Scientist: The target is the bacterial preprotein translocase subunit SecB: MTDEKLQRAINHLAISDVYLVASEARHGEEFNPKAAHALEGLKVQTMHLARRSEILETDKPDRYLLRIVLGFGVRWISESEVGKDAPQIRAFVEADYVAEYLMDERLEQDAIDAFALQNASYHVWPYWREYLMSQCERLRMPRLILPTKQFPDNQKQ

The starting design is an 88-residue minibinder: GEIREVDLDDAELEEYAKEILEELIEEIEEDPEATFRGAFFRFASEEARELFDFYLLDEVRKNPNAEVALWRNEDGTLFVKIYVDKGQ

The two are predicted to dock like this:
């Protein structure tokens, strides 16, 4: 169980920044959202991953910077292709974000992994939610409004 | 594709992710024309799917020639697609 590892990470990490590292948003080959019936029968697939982490040392021996890279994506495919290994992608939006944390002692990788799995995406989610909504409009794709995310313990209060 | 039903605990999910990666890579290497393979999964809970995603990505990072795409369908199934660089 990761509860003790997660709590150690929470006690020693303070969020200091969130920013976009890379993104891509486009129509698939020959797809025109303005063509007759182009948006009919589309289904949405989503992606959300904690890709990696890295620790950067500072000049001070007990001050570190933890960077967690998170990937997000949405793509539209035809309903008839949902079960295919290589569906024709009608459009997609993808973005990689970094969440940076000040870390006041070097944590073991398992504590970092527990935090990345359970907490870091919540810190980045509002940025992805806004970005996706904006890109849908720019691409003239149907508007996707993602729900807000909250940590489970926050729901009690 | 055929959907694999998964009802495993946390430790079993970690081992299963390793097995799936090995399986898909082996299938790619057995077919000289293939550079990817995919599979579809349904998990007993959203938490189980999230753990599987995390463990699979961790295993893929250990293989410099491999990449993974993990896409969730609206019905809750997960599509896993593994790519292997065959440039050797």
């Amino acid at each position: 169980m990761t509860d003790e590892k997660l709590q150690r990470a929470i006690n020693h990490l303070a969020i200091s920044d969130v920013y976009l590292v890379a993104s891509e948003a486009r129509h698939g080959e020959e797809f025109n959202p303005k063509a007759a019936h182009a948006l009919e029968g589309l289904k949405v697939q989503t992606m959300h991953l904690a890709r990696r982490s890295e620790i950067l040392e500072t000049d001070k021996p007990d001050r570190y910077l933890l960077r967690i890279v998170l990937g997000f994506g949405v793509r539209w495919i035809s309903e008839s292709e949902v079960g295919k290994d290589a569906p024709q992608i009608r459009a997609f939006v993808e973005a990689d974000y970094v969440a940076e944390y000040l870390m006041d002692e070097r944590l073991e990788q398992d504590a970092i992994d527990a935090f990345a799995l359970q907490n870091a995406s919540y810190h980045v989610w509002p940025y992805w939610r806004e970005y996706l909504m904006s890109q849908c409009e720019r691409l003239r794709m149907p508007r996707l409004i993602l729900p807000t995310k909250q940590f489970p313990d926050n729901q009690k209060q | 594709g055929e959907i694999r039903e998964v009802d495993l605990d946390d430790a079993e999910l970690e081992e299963y992710a390793k097995e799936i990666l090995e399986e898909l890579i082996e299938e790619i290497e057995e077919d000289p024309e293939a550079t990817f393979r995919g599979a579809f999964f349904r998990f007993a809970s959203e938490e189980a799917r999230e753990l599987f995603d995390f463990y699979l990505l961790d295993e893929v990072r250990k293989n410099p020639n491999a990449e993974v795409a993990l896409w969730r369908n609206e019905d809750g199934t997960l599509f896993v697609k593994i790519y292997v660089d065959k440039g050797q």

Where do they meet?

Colleague: The binder's third strand and following loop run along target residues Lys43 to Leu49. Its second helix faces target Arg51, Asp113 and Leu117, while its second and fourth strands meet the target loop around Asp85. All structures and binding effects here are computed, not measured.

Scientist: Binder Leu70, in the third strand, rests against target Leu49. What's the likely effect of p.Leu70Lys?

Colleague: A predicted loss in binding, with no reliable placement on the target. A charged lysine is probably a poor partner for that hydrophobic leucine.

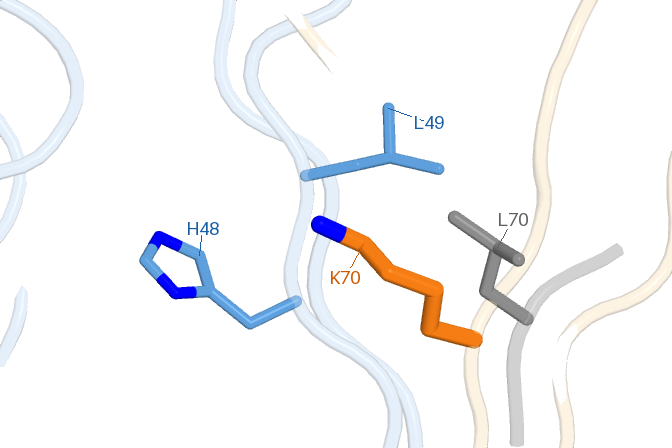
The p.Leu70Lys site, with the old side chain gray, the new one orange, and target His48 and Leu49 blue. These views use one predicted model apiece and draw its polar contacts as dashes; the discussion ignores those that don't recur across predictions.

Scientist: Further along that strand, Arg72 makes a backbone-to-backbone hydrogen bond with target Thr46. Does p.Arg72Leu retain less affinity than the start?

Colleague: Yes, it is predicted to retain less, and its position is uncertain. Leucine could make the same backbone bond, so that contact doesn't explain the loss.

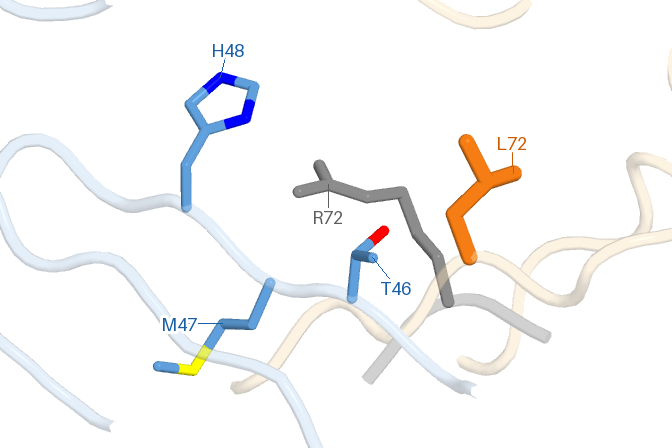
The p.Arg72Leu site with target Thr46, Met47 and His48.

Scientist: Binder Phe79, in the fourth strand, lies against target Asp85. Is p.Phe79Thr deleterious to binding?

Colleague: Yes, in the predictions, which give no dependable complex. Threonine may be too short to cover the target loop.

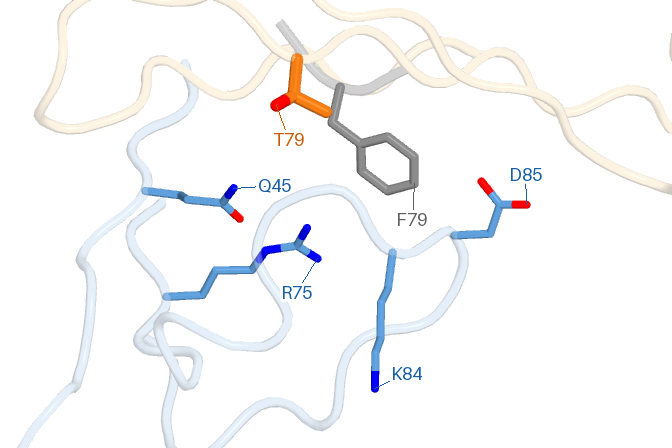
Replacement p.Phe79Thr near target Lys84 and Asp85.

Scientist: Phe54, on the binder's second helix, touches target Asp113 and Leu117. Hypothetically, would p.Phe54Asp make binding worse or better?

Colleague: Worse, as modelled, with no trustworthy arrangement. Aspartate probably sacrifices hydrophobic packing while bringing a negative charge up to target Asp113.

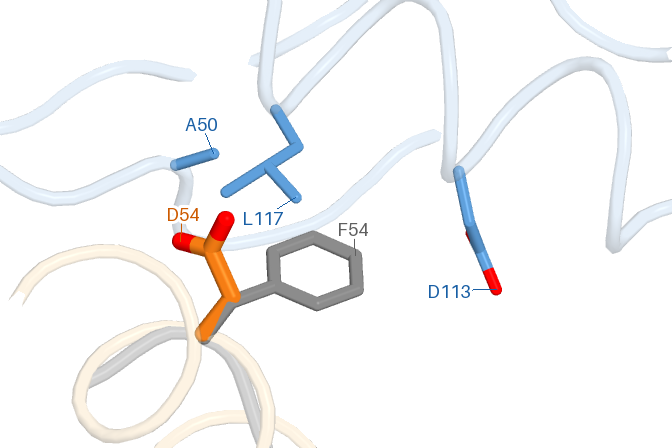
Variant p.Phe54Asp overlaid on the earlier design's pose, with target Asp113 and Leu117.

Scientist: On that helix, Asp53 grazes target His48 and Leu49, and Arg61 hydrogen-bonds to the backbone of target Arg51. Is p.Asp53Phe with p.Arg61Glu a gain or a loss?

Colleague: A predicted loss, with the new contacts unresolved. Glutamate might repel target Asp113, but either replacement could be responsible.

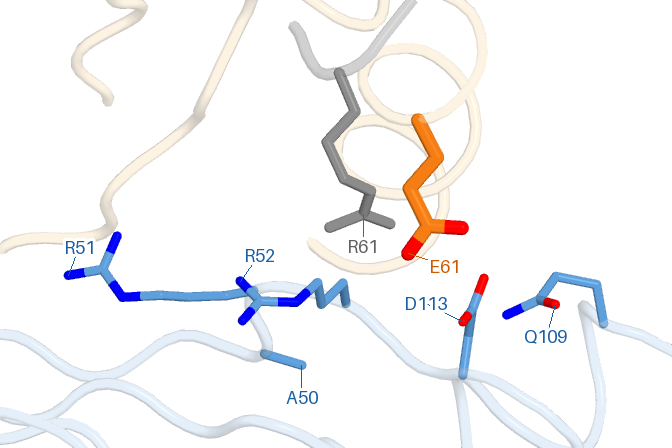
Replacement p.Arg61Glu near target Arg51, Arg52 and Asp113.

Scientist: Binder Trp71, in the third strand, spreads across target Gln45, Thr46, Met47, Gly73, Val74, Arg75 and Glu94. Would p.Trp71Tyr be a stronger or weaker candidate?

Colleague: Weaker, the predictions suggest, and it can't be placed reliably. Tyrosine's single ring probably covers less of these target strands than tryptophan's fused pair.

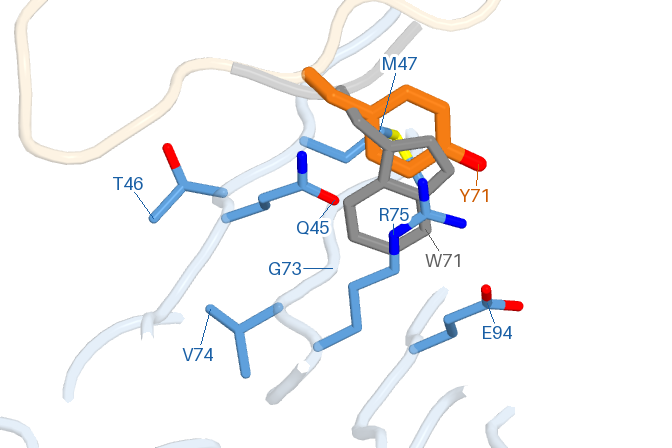
The p.Trp71Tyr site with target Gln45, Met47 and Arg75.

Scientist: Back at binder Arg72, paired with the backbone of target Thr46, what's the likely effect of p.Arg72Ser?

Colleague: A computed loss, without a clear binding mode. Since leucine also loses, arginine's side chain may contribute something the backbone contact doesn't reveal.

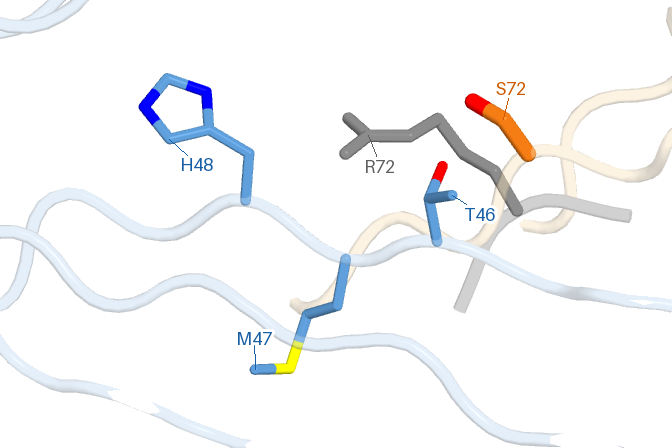
Replacement p.Arg72Ser beside target Thr46, Met47 and His48.

Scientist: Binder Leu51, in the second helix, has no steady target partner, while Phe79 meets target Asp85. Does p.Leu51Ser with p.Phe79Leu retain less affinity than the start?

Colleague: No, it is predicted to hold more, and becomes the current lead. Ser51 also lacks a steady partner, Leu79 keeps the contact with target Asp85, and binder Lys81 now packs there too. Leucine may fit that loop better, but neither replacement is tested alone.

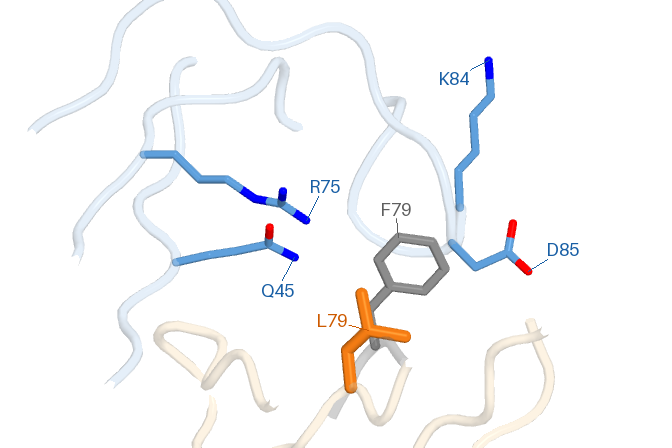
The p.Phe79Leu site with target Lys84 and Asp85.

Scientist: In this lead, Phe54 touches target Met1, Asp113, Ala114 and Leu117, and Trp71 still covers the target strands. Is p.Phe54Glu with p.Trp71Thr deleterious?

Colleague: Yes, severely so in the predictions, leaving no credible complex. Stripping aromatic packing from two patches probably explains it, though their shares can't be separated.

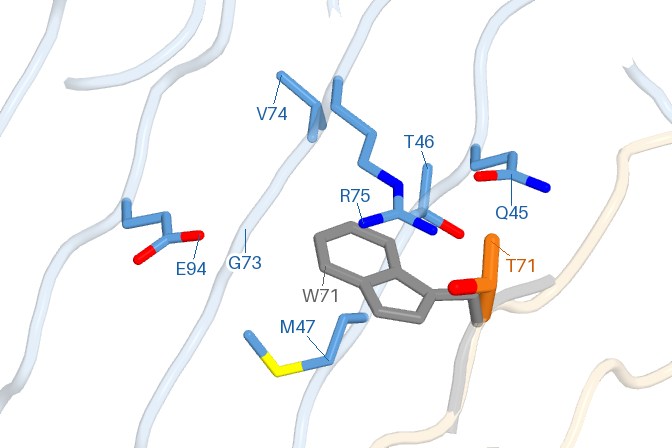
Replacement p.Trp71Thr overlaid on the earlier design's pose, with target Gln45, Met47 and Arg75.

Scientist: Binder Asp58, in the second helix, sits near target Asp113. Would p.Asp58Arg make binding worse or better?

Colleague: Better, as computed, so it joins the current lead. Arg58 makes no steady target contact here, so the gain probably comes from relieving repulsion between two negative charges.

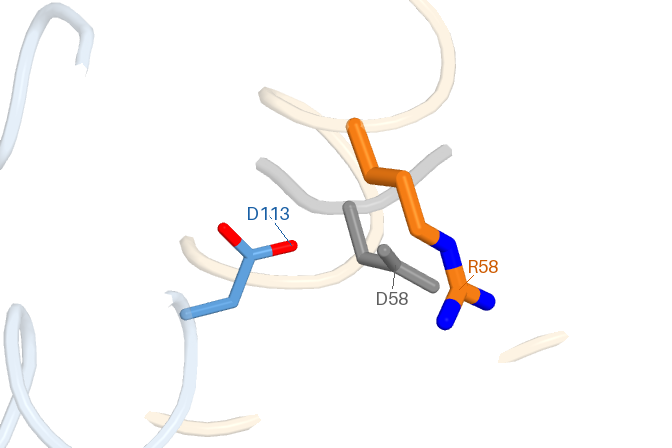
Replacement p.Asp58Arg with target Asp113.

Scientist: Binder Arg61 now forms a salt bridge with target Asp113. In your view, is p.Arg61Tyr a gain or a loss?

Colleague: A predicted loss. Tyr61 touches target Ala50 and Leu117 and hydrogen-bonds to the Ala50 backbone. Binder Leu57 picks up target Leu117, and binder Phe54 trades target Asp113 for Gln118. These additions apparently don't make up for the salt bridge.

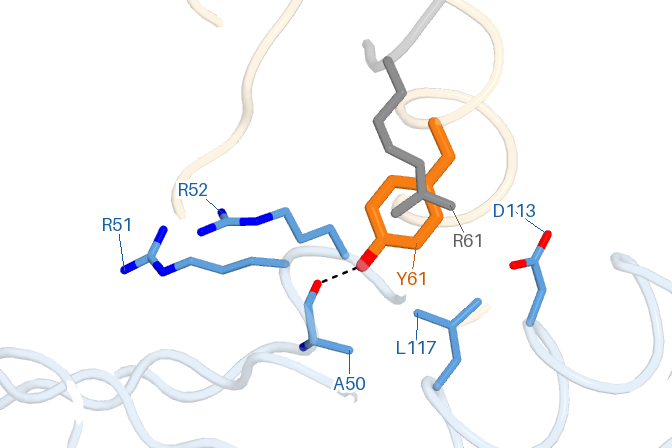
The p.Arg61Tyr site with target Ala50, Asp113 and Leu117.

Scientist: In the binder's loops, Gly1 shares a backbone hydrogen bond with target Gly83. Glu74 lies against target Lys43 and Val44, forming a salt bridge with the first and a hydrogen bond to the second's backbone. Would p.Gly1Ser with p.Glu74Leu be stronger or weaker?

Colleague: Far weaker by prediction, with no reliable placement. Leucine's side chain can make neither of glutamate's polar interactions, which may be the cause, though serine could contribute.

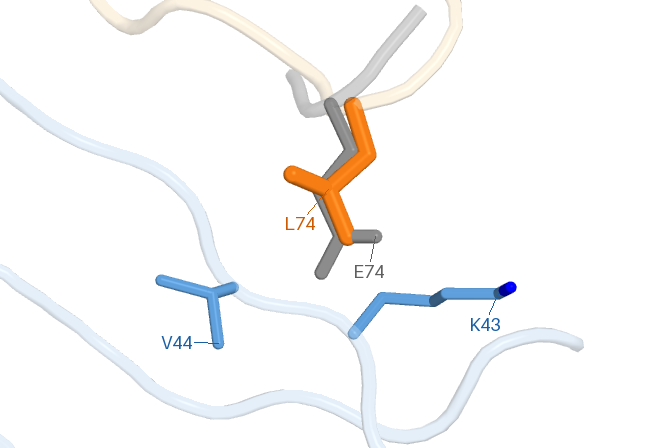
Replacement p.Glu74Leu beside target Lys43 and Val44.

Scientist: Binder Gly38, in the second strand, hydrogen-bonds through its backbone to target Asp85, while Trp71 covers the patch around target Met47. What's the likely effect of p.Gly38Lys with p.Trp71Leu?

Colleague: A large predicted loss, and an uncertain complex. Lysine may crowd the target loop, and leucine lacks tryptophan's broad face; either could dominate.

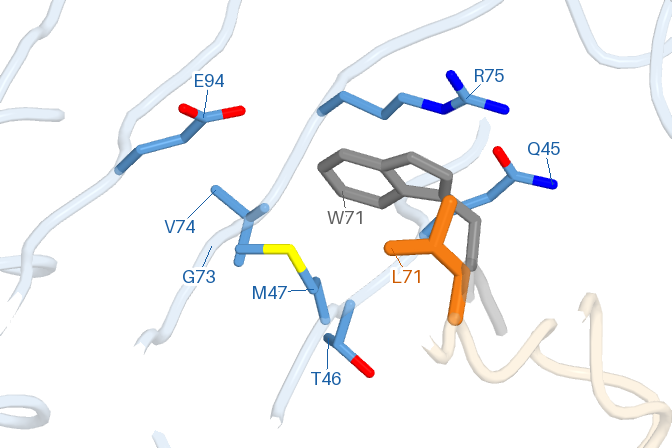
The p.Trp71Leu site with target Gln45, Met47 and Arg75.

Scientist: Take only that glycine, bonded to target Asp85. Does p.Gly38Arg retain less affinity than the current lead?

Colleague: Yes, far less is expected, and no convincing pose emerges. Although arginine's charge complements aspartate, the close backbone approach probably leaves no room for a long side chain.

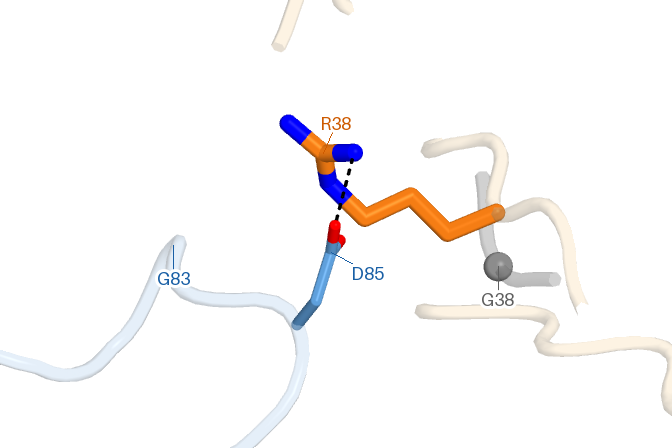
Replacement p.Gly38Arg near target Gly83 and Asp85.

Scientist: Binder Glu74 engages target Lys43 and Val44. Is p.Glu74Tyr alone deleterious?

Colleague: Yes, strongly, as modelled, with no dependable placement. Tyrosine offers bulk without negative charge, which suggests that glutamate's polar interactions matter here.

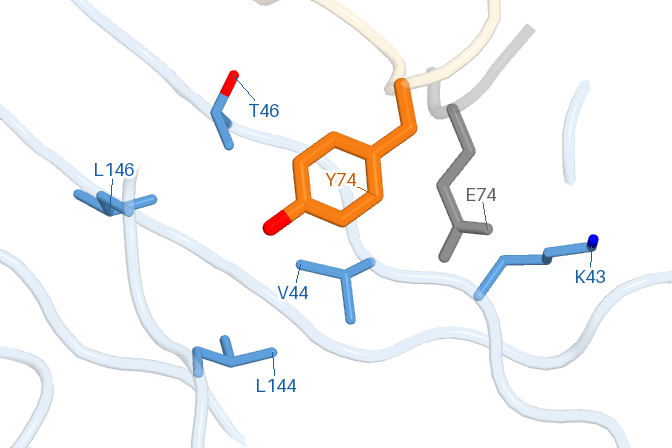
The p.Glu74Tyr site with target Lys43, Val44, Leu144 and Leu146.

Scientist: Binder Asp10, in the first helix, has no steady target contact, and Asn73, in the third strand, hydrogen-bonds to target Gln45. Would p.Asp10Asn with p.Asn73Asp make binding worse or better?

Colleague: Worse, by prediction. Asn10 still has no steady partner, and Asp73 keeps the bond and packs against target Gln45, but binder Glu74 loses its packing with target Lys43. An adjacent negative charge may unsettle Glu74, though the two replacements aren't separated.

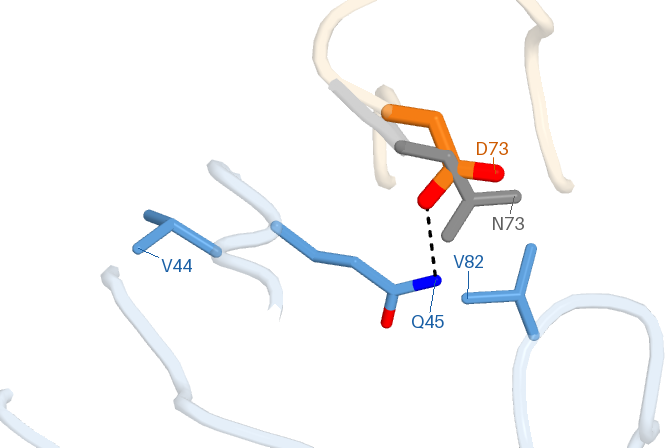
Replacement p.Asn73Asp with target Val44, Gln45 and Val82.

Scientist: Binder Leu57, in the second helix, now rests on target Leu49. Is p.Leu57Gln a gain or a loss?

Colleague: A predicted gain, and it is kept. Gln57 still touches target Leu49, reaches Leu117 and hydrogen-bonds to the Ala50 backbone. Binder Arg58 now meets target Leu117, binder Arg61 hydrogen-bonds to target Ser53, and binder Phe54 exchanges target Asp113 for Gln118. Glutamine probably helps by preserving packing while its amide satisfies a backbone group.

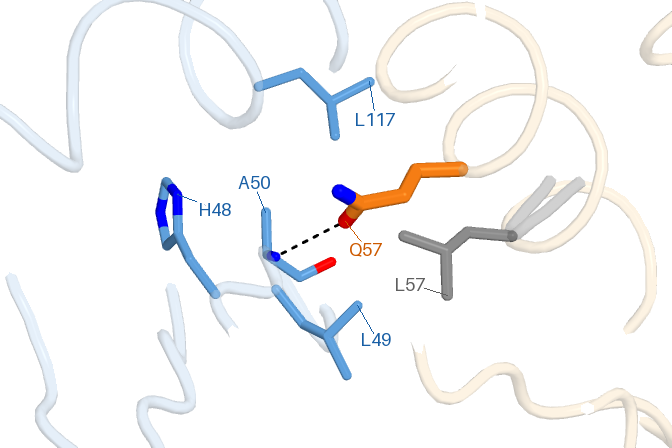
The p.Leu57Gln site with target Leu49, Ala50 and Leu117.

Scientist: Which variant is best overall?

Colleague: The one carrying p.Leu51Ser, p.Leu57Gln, p.Asp58Arg and p.Phe79Leu. It is predicted to bind far better than the start, with a confidently modelled interface: GEIREVDLDDAELEEYAKEILEELIEEIEEDPEATFRGAFFRFASEEARESFDFYLQREVRKNPNAEVALWRNEDGTLLVKIYVDKGQ

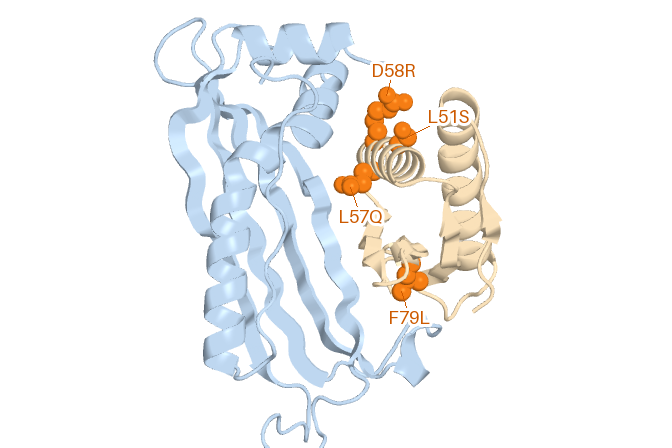
The final complex, with the target pale blue, the binder pale orange, and side chains that differ from the start as orange spheres.

Scientist: So what does SecB want from a binder?

Colleague: Along the target's strands, the predictions favor a binder with hydrophobic Leu70, the broad ring system of Trp71, arginine at 72 and negatively charged Glu74. Neutral Asn73 is a more tentative preference.

On the binder's second helix, they favor aromatic Phe54 against target Leu117, glutamine at 57 to both pack and hydrogen-bond, and arginines at 58 and 61 near target Asp113. Against the target loop, they favor glycine at binder position 38 and a sizeable hydrophobic residue at 79, with leucine supported only alongside Ser51.

They disfavor acidic side chains near target Asp113 and, on the binder, a long side chain at 38, a smaller one at 71, or trading the charges at 61 and 74 for uncharged bulk.